# Designing a minibinder against TolC

The target is the outer membrane protein TolC from Gammaproteobacteria.

Target sequence: MDARNQARISREALAEIVGRPVKEKLNRIRDDAHLRVSAQSLENWVREGIALNPALKASESGVEAAGAALRSGKGGHYPTVSLNLSAQETNEGYNNSLAPRTDSYVAGVGVQVPLYSGGSTSARVRGLYQDQLAAEQELEAIRRRVVKEITSAYLTANSNGEKIDANRLALDSAKLSRVAAEKALTYGMVNAVDVLASVRNEFRARRDLLKTQYEFLSNVFTLNRWAGKPPAESVGSVNNWLSPGSPSQAAGVGSDY

Starting minibinder: SSPAERRKFEIRMQQVAAFAAYRRRGMEILRNAPGEEIDANFERAERDTERILLRLTREIDAV

Here is the predicted structure of the unmutated complex.
């Protein structure tokens, strides 16, 4: 159950970026694709994330809002001047009789001077100051998380790229071993159990390669997401590594109904 | 070659056909199965294939 949910979560992340449901079959990764993170350095990725990450921008706005609230609260010690303008439409029908409407317009200027409100205003200002400190701490926590997530995804994607190269060599070796074992079987030189072991090994190597390729793609999408890149840019990178859709997927009836 | 050797060769060709079927099934699993179910699907396919291969091996031994 949990394993199936992890696969769905990875496919849902990809579908959200592509803009299509996960139910559609994705194009296969090209045999000749060179899967690498862009040439951009880790430090450049982090710089972009700090500048563009939406959660970080939202937290920066929260700090600004807390600062504005504090400045407004401090203004409670100073005189305020207000201008009041109102327009009213009055209807005087109390006993089911209709009366003419009356329009009234009122303009007034008020000045409020707080002579002494020390305890209440000072406590409010201390509370607003604490709110600003909390907002600043939240901003710093999110900034650290953005740096951490970008760094982790970048390093893991680069490690996956190196593993893909190693897994391709292992797959090629396992395929040669399986072909040789199958040939030896036809001459009666080995038994079928030995050949089965070599076929299992080839599929294990193929599964390892596919797993690492999809892990690489997942980390590239995570890296782009934390860096604040638009989804279309992420899709463009992935499309360069994919082959066109299979004709049997698009045109054929593969069902043995 | 002898009739016995011809019969053994024919059974070995059936074993090769079982491997081809397993490879086709394995590629279908990789294409269609959810990622976390891939291992379970391969375990089933390997058990099914091994059962066929052991039966054919007993047929060779009976020749």
């Amino acid at each position: 159950m949990d394993a199936r949910n992890q696969a769905r979560i990875s496919r849902e992340a990809l579908a959200e970026i592509v803009g299509r449901p996960v139910k559609e079959k994705l194009n296969r990764i090209r045999d000749d694709a060179h899967l690498r993170v862009s040439a951009q350095s880790l430090e450049n990725w982090v710089r972009e994330g700090i500048a563009l990450n939406p959660a970080l921008k939202a937290s920066e706005s929260g700090v600004e809002a807390a600062g504005a609230a504090l400045r407004s609260g401090k203004g409670g010690h100073y005189p305020t001047v207000s201008l009041n303008l109102s327009a009213q439409e009055t209807n005087e029908g109390y006993n089911n009789s209709l009366a003419p409407r009356t329009d009234s317009y009122v303009a007034g200027v008020g000045v409020q001077v707080p002579l002494y409100s020390g305890g209440s205003t000072s406590a409010r200002v201390r509370g607003l100051y604490q709110d600003q400190l909390a907002a600043e701490q939240e901003l710093e926590a999110i900034r650290r998380r953005v740096v951490k997530e970008i760094t982790s995804a970048y390093l893991t994607a680069n490690s996956n790229g190196e593993k893909i190269d190693a897994n391709r060599l292992a797959l090629d070796s396992a395929k040669l071993s399986r072909v040789a074992a199958e040939k030896a079987l036809t001459y009666g030189m080995v038994n079928a159990v030995d050949v089965l072991a070599s076929v299992r090994n080839e599929f294990r190597a193929r599964r390892d390669l596919l797993k690492t390729q999809y892990e690489f793609l997942s980390n590239v999408f995570t890296l782009n997401r934390w860096a604040g890149k638009p989804p279309a840019e992420s899709v463009g990178s992935v499309n360069n590594w994919l082959s066109p859709g299979s004709p049997s997927q698009a045109a054929g009836v593969g069902s043995d109904y | 070659s002898s009739p016995a050797e011809r019969r053994k060769f024919e059974i070995r060709m059936q074993q090769v056909a079982a491997f081809a079927a397993y490879r086709r099934r394995g590629m279908e699993i990789l294409r269609n199965a959810p990622g976390e179910e891939i291992d379970a699907n391969f375990e089933r396919a390997e058990r099914d294939t091994e059962r066929i291969l052991l039966r054919l091996t007993r047929e060779i031994d009976a020749v």

All structures and binding effects here come from computer modelling, not from measurement.

## Mutant 1

Problem: Should I prioritize R31E with G35E when choosing which binders to make?

Solution: Yes, predicted binding rises over the start, making this the best design so far. In the binder's second helix, G35 only grazes target R11, whereas E35 forms a salt bridge with it and rests against target R8. Binder position 31 trades a faint contact with target K25 for one with V253. The new charge pair is the likelier cause, though neither substitution is tested alone.

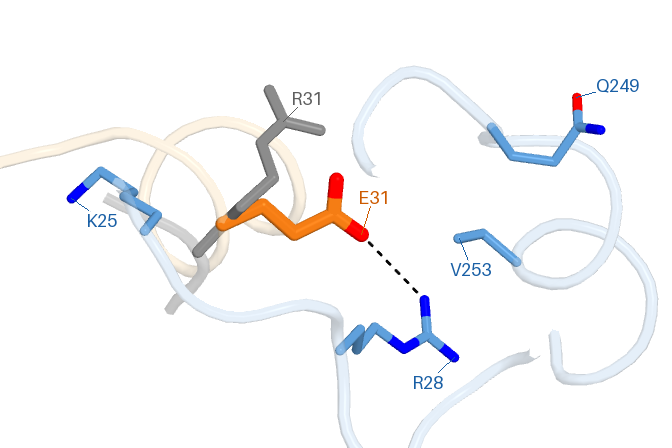
R31E near target K25, R28, Q249 and V253, with the old side chain gray, the new one orange and target residues blue. Throughout, dashed lines are the polar contacts of just the one model drawn; a bond that most other predictions lack is treated as absent in the text.

## Mutant 2

Problem: The R12A, F19V, I38V mutant is claimed to bind better than the best design so far. Agree or disagree?

Solution: Disagree; it is predicted to bind worse and is dropped. In the binder's first helix, F19 spans target L185, A192, V195, L196 and V199, while the smaller valine keeps only V195. Binder R12A gives up packing against target T186 and G188, and position 38 stays marginal. Poorer coverage of the hydrophobic patch plausibly contributes.

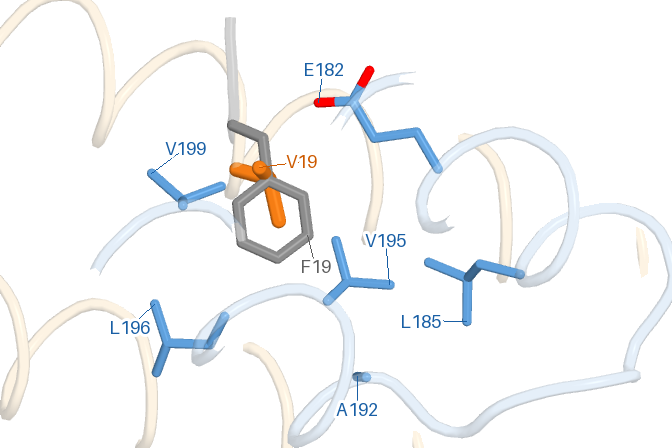
F19V beside target L185, A192, V195, L196 and V199.

## Mutant 3

Problem: Is F9L likely to be harmful to binding?

Solution: Yes, it is predicted to be harmful, so F9 stays. Both phenylalanine and leucine at this first-helix position merely brush target T186, so the contacts do not explain the loss.

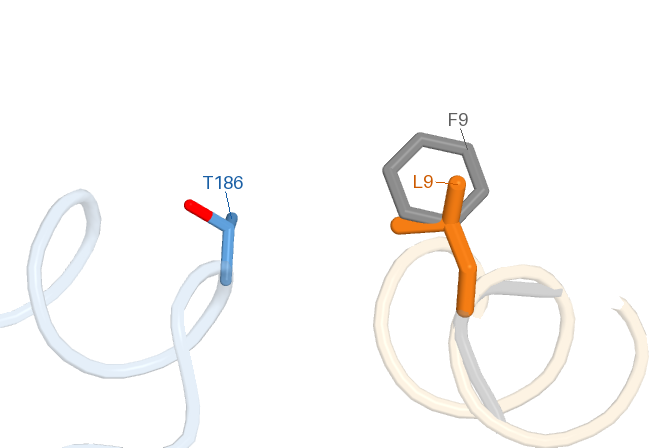
F9L near target T186, with the old binder overlaid on the new pose.

## Mutant 4

Problem: Does R12T deserve priority among binders to make?

Solution: Not particularly; predicted binding is about unchanged, and R12 stays. The binder's arginine lies against target T186 and G188, while threonine meets L185 and T186. Binder M13 also gains contact with target T186, so the new packing may make up for the old.

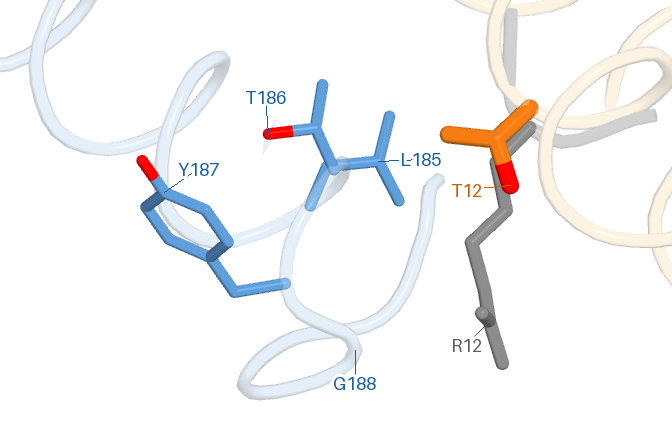
R12T beside target L185, T186, Y187 and G188.

## Mutant 5

Problem: Combining F19Y, E31I and E46I is said to improve on the best design so far. Agree or disagree?

Solution: Disagree; modelled binding is far worse, and none is kept. The binder shifts, with Y19 leaving target L185 and A192 and reaching L14 and V18. Binder I46 meets target V193 and L196 but lacks the glutamate's salt bridge to R200, and binder I31 has no lasting contact. Binder R12 and R23 also lose packing. A hydroxyl may be unwelcome on the hydrophobic patch, although the substitutions cannot be separated.

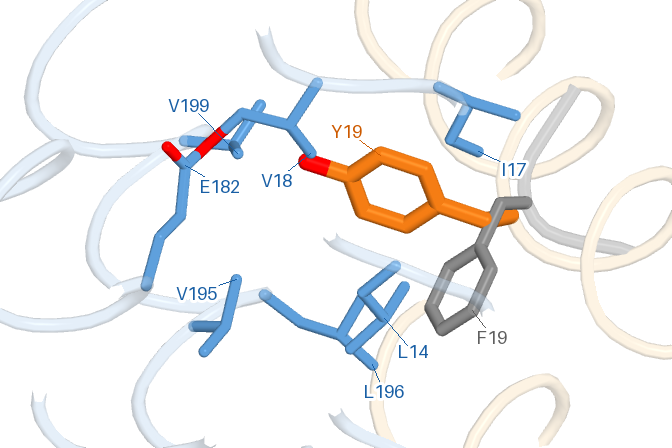
F19Y among target L14, V18, V195, L196 and V199, with the old binder overlaid on the new pose.

## Mutant 6

Problem: Are F9Y and L30F together likely to harm binding?

Solution: Yes, the pair is expected to do harm and is set aside. Late in the binder's first helix, L30 contacts target F203, R206 and L210; the bulkier phenylalanine exchanges F203 for R207. Binder E46 moves its packing from target R200 to L196, while binder position 9 still only skims target T186. Either substitution could be responsible, since position 9 has already been sensitive to change.

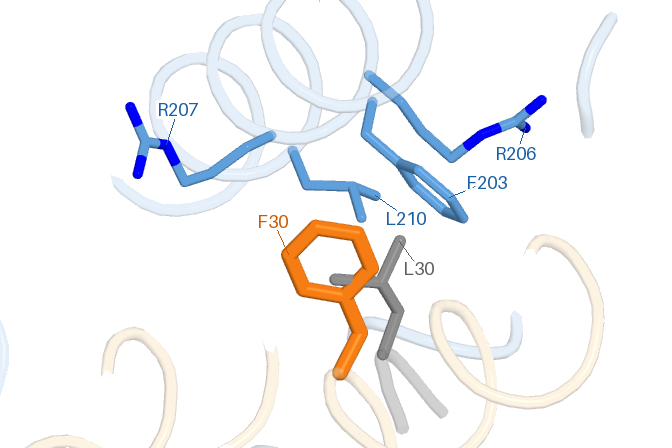
L30F beside target F203, R206, R207 and L210.

## Mutant 7

Problem: Should V16L move up my list of binders to make?

Solution: Yes, computed binding rises, and this becomes the best design so far. Valine in the binder's first helix scarcely reaches target E182, L185 and T186, whereas leucine settles against them. The longer side chain probably closes a gap, outweighing the packing lost between binder F19 and target L185 and between binder E46 and target R200.

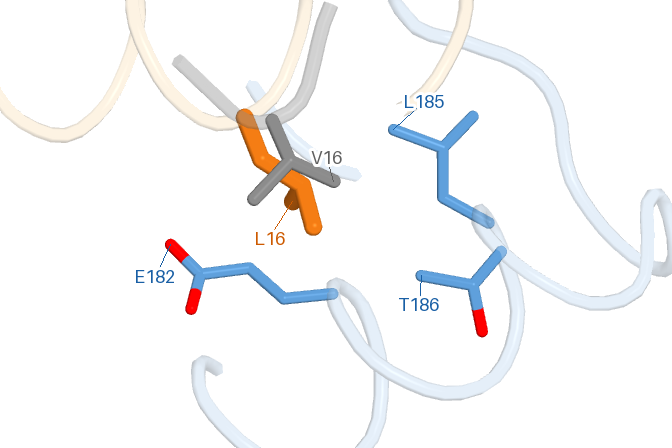
V16L beside target E182, L185 and T186.

## Mutant 8

Problem: F19Q with R23F is claimed to beat the best design so far. Agree or disagree?

Solution: Disagree; predicted binding falls sharply, and the pair is discarded. Binder Q19 hydrogen-bonds to the backbone of target A192 and keeps V195, but loses L196. Binder R23F gives up a salt bridge with target E182, along with an approach to the like-charged R178, and meets F203 instead. The pose shifts, parting binder L16 from target T186 and binder Y22 from target F203. Both the polar group on a greasy surface and the lost charge pair may be costly.

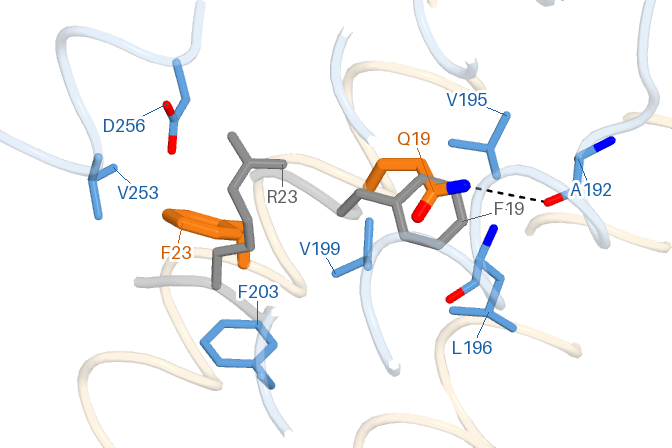
R23F and F19Q with target A192, V195, L196, V199 and F203.

## Mutant 9

Problem: Is M27Q with E31D likely to hurt binding?

Solution: No, the prediction is neutral, and neither is adopted. Binder M27 rests against target F203 and R206, which glutamine hardly reaches. Binder D31 hydrogen-bonds to target N27, where E31 simply made contact, and binder F19 regains target L185. Small gains and losses may cancel.

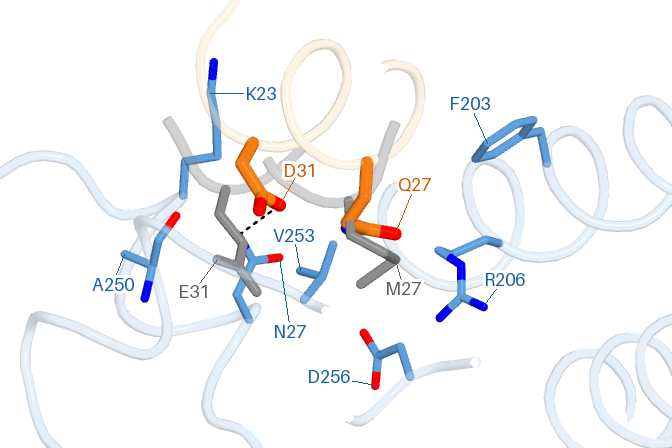
M27Q and E31D near target K23, N27, F203, R206 and V253.

## Mutant 10

Problem: Should I prioritize the mutant carrying Q15M, M27Q and E50D?

Solution: No, deprioritize it; predicted binding falls. Binder M15 sits against target L185 and A192, which Q15 only grazed. Binder Q27 hydrogen-bonds to target R206, and binder D50 forms a salt bridge with target R200, but these replace packing against target F203, R206 and L196. Binder L16 also loses target T186, and binder E31 loses target N27. The new polar bonds may not repay the lost packing.

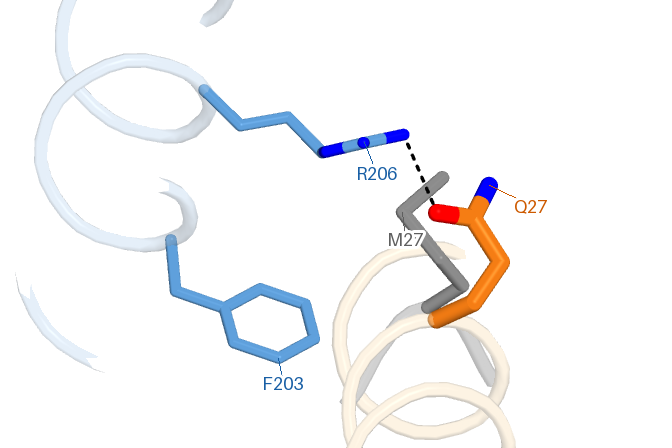
M27Q beside target F203 and R206.

## Mutant 11

Problem: Together, F19L, Y22L and F42W are said to outdo the best design so far. Agree or disagree?

Solution: Agree; this mutant is predicted to bind better and becomes the best design so far. Binder L19 holds target V195 and L196 but releases A192, which binder Q15 picks up. Binder L22 keeps target V199 while losing L196 and F203. On the second helix, W42 adds target R200 to the F203 contact that phenylalanine made.

Elsewhere, binder R12 gains target L185 and binder E46 regains packing with target R200, while binder L16 and M27 lose target T186 and F203, respectively. Redistributing hydrophobic bulk may seat the helices better, but no single substitution can take the credit.

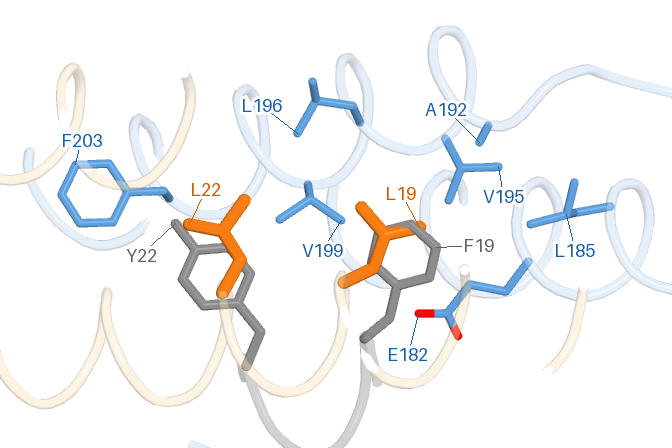
F19L and Y22L among target A192, V195, L196, V199 and F203.

## Mutant 12

Problem: Are E31L, A33V and D39S likely to be harmful in combination?

Solution: No, they are modelled as neutral and are not carried forward. Binder L31 leans on target N27, which E31 only brushed, and loop position 33 stays at the fringe of target K23. Binder D39S turns a salt bridge with target R207 into a hydrogen bond, so an uncharged polar partner may suffice there.

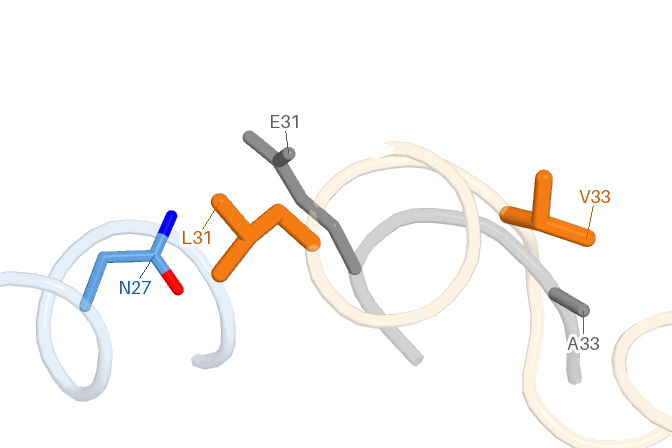
E31L and A33V with target N27.

## Mutant 13

Problem: Is there reason to make E46F ahead of other binders?

Solution: No particular reason; computed binding is about level, and E46 stays. Phenylalanine preserves this second-helix position's packing with target L196 and R200 but loses the salt bridge. Binder R12 gains hydrogen bonds to the backbone of target L185 and T186, and the backbone of binder L30 bonds to target N27. The salt bridge seems either dispensable or compensated.

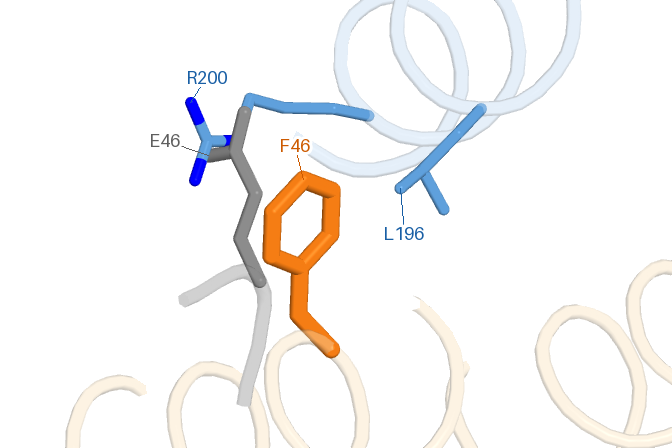
E46F beside target L196 and R200.

## Mutant 14

Problem: P34D is claimed to give a better binder than the best design so far. Agree or disagree?

Solution: Disagree; predicted binding is about equal, so P34 remains. This proline in the binder's loop has no consistent partner, and aspartate only just reaches target K23. The opposite charges probably meet too loosely to matter.

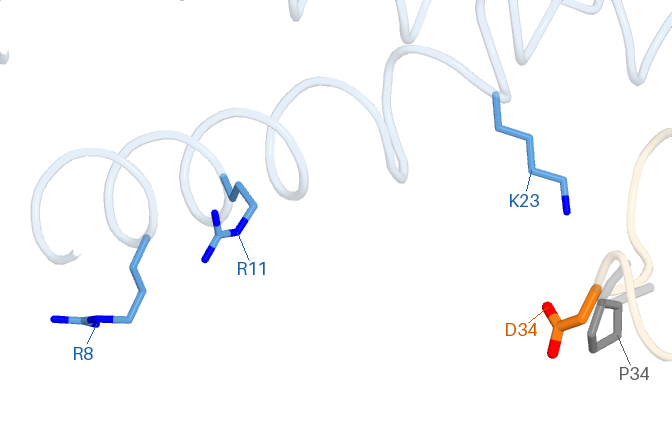
P34D near target R8, R11 and K23.

## Mutant 15

Problem: Is the combination of L16E, N32D and E36P likely to weaken binding?

Solution: No, it is expected to be neutral, and the design stays as it is. Binder E16 loses target L185 but still lies against E182 despite their like charges. Binder position 32 goes from grazing target K23 to a backbone hydrogen bond with it, and position 36 stays off the interface. Reach may matter more than hydrophobicity at position 16, or the new bond may mask a cost.

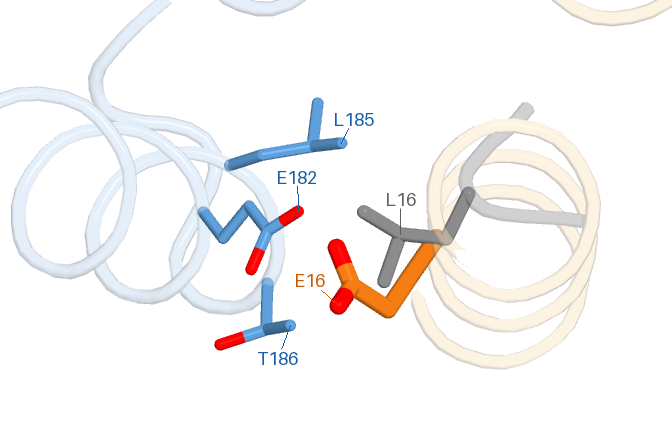
L16E beside target E182, L185 and T186.

## Mutant 16

Problem: Should I give priority to G26A, E28A and W42F together?

Solution: There is no special reason to; modelled binding hardly moves, and none is kept. Binder A26 adds a methyl group against target F203, which glycine scarcely met, while binder position 28 has no stable contact either way. Binder F42 reaches target R200 and F203 as tryptophan does, suggesting that either ring can serve in this setting.

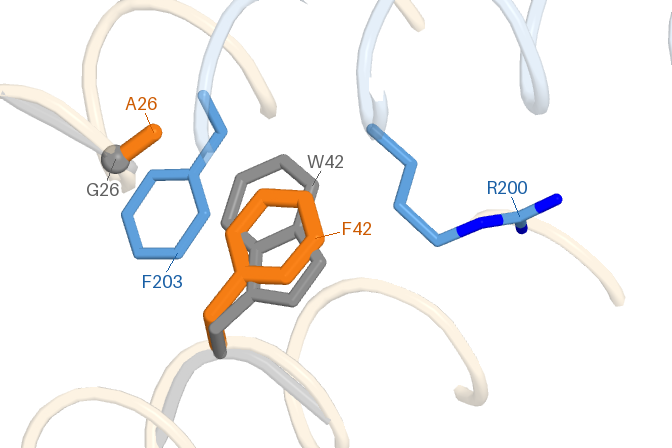
W42F and G26A beside target R200 and F203, with the old binder overlaid on the new pose.

## Mutant 17

Problem: M27S is said to bind better than the best design so far. Agree or disagree?

Solution: Disagree; the two are predicted to be about equal, and M27 stays. The binder's methionine touches target R206 and Y257, whereas the short serine makes no lasting contact. Binder E31 gains a backbone hydrogen bond to target N27. The methionine's packing appears minor or easily offset.

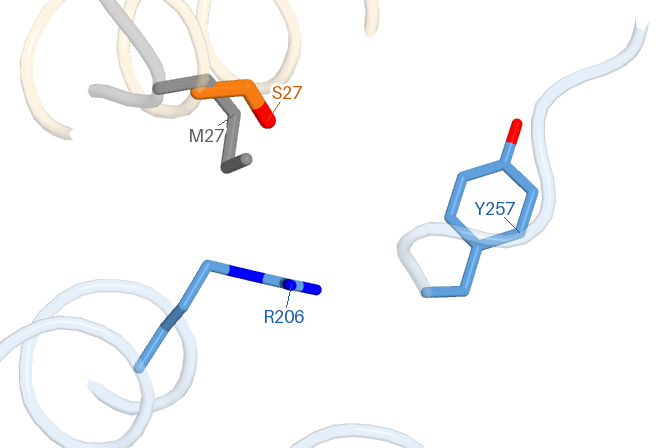
M27S near target R206 and Y257.

## Mutant 18

Problem: Is E50I likely to be harmful to binding?

Solution: No, it is predicted to be neutral, and E50 is retained. Both side chains reach from the binder's second helix to target L196. The carbon stem of glutamate may already supply what isoleucine offers.

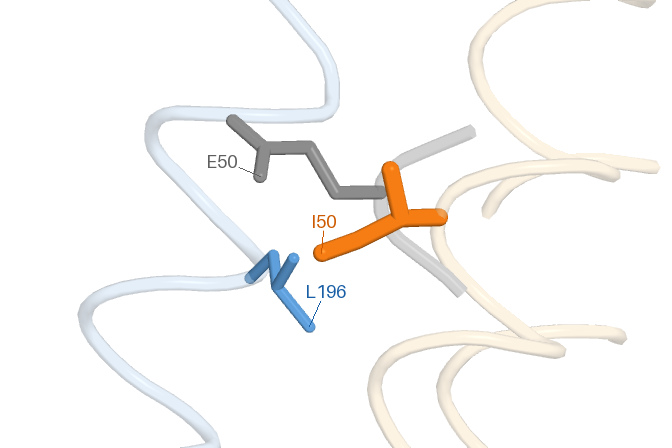
E50I beside target L196.

## The overall best design

Mutant 11 is the overall best, carrying V16L, F19L, Y22L, R31E, G35E and F42W. It is predicted to bind far better than the start, and its interface is modelled with confidence.

Its sequence: SSPAERRKFEIRMQQLAALAALRRRGMEILENAPEEEIDANWERAERDTERILLRLTREIDAV

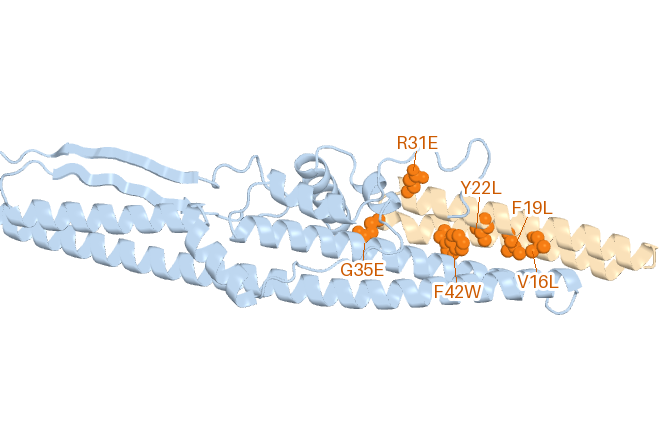
The whole final complex, with the target pale blue, the binder pale orange and side chains that differ from the start as orange spheres.

## What TolC wants from a binder

The predictions favor hydrophobic cover for target V195, L196 and V199, supplied by leucines at binder positions 19 and 22, together with an aromatic ring at 42 against target R200 and F203. At binder position 16, they prefer leucine to the shorter valine for reaching target E182 and L185.

Around this core, the favored design pairs binder E35 with target R11 and binder R23 with target E182, though neither pair is tested alone. Binder D39 and E46 pair with target R207 and R200, but those charges appear replaceable. Binder positions 12, 27, 34 and 50 each tolerate a quite different side chain.

The predictions argue against small or polar residues at binder position 19: valine, tyrosine and glutamine all appear in poorer mutants, always alongside other substitutions. They also suggest caution in putting phenylalanine at binder position 23 or 30, and favor keeping binder F9 despite its slight contact with the target.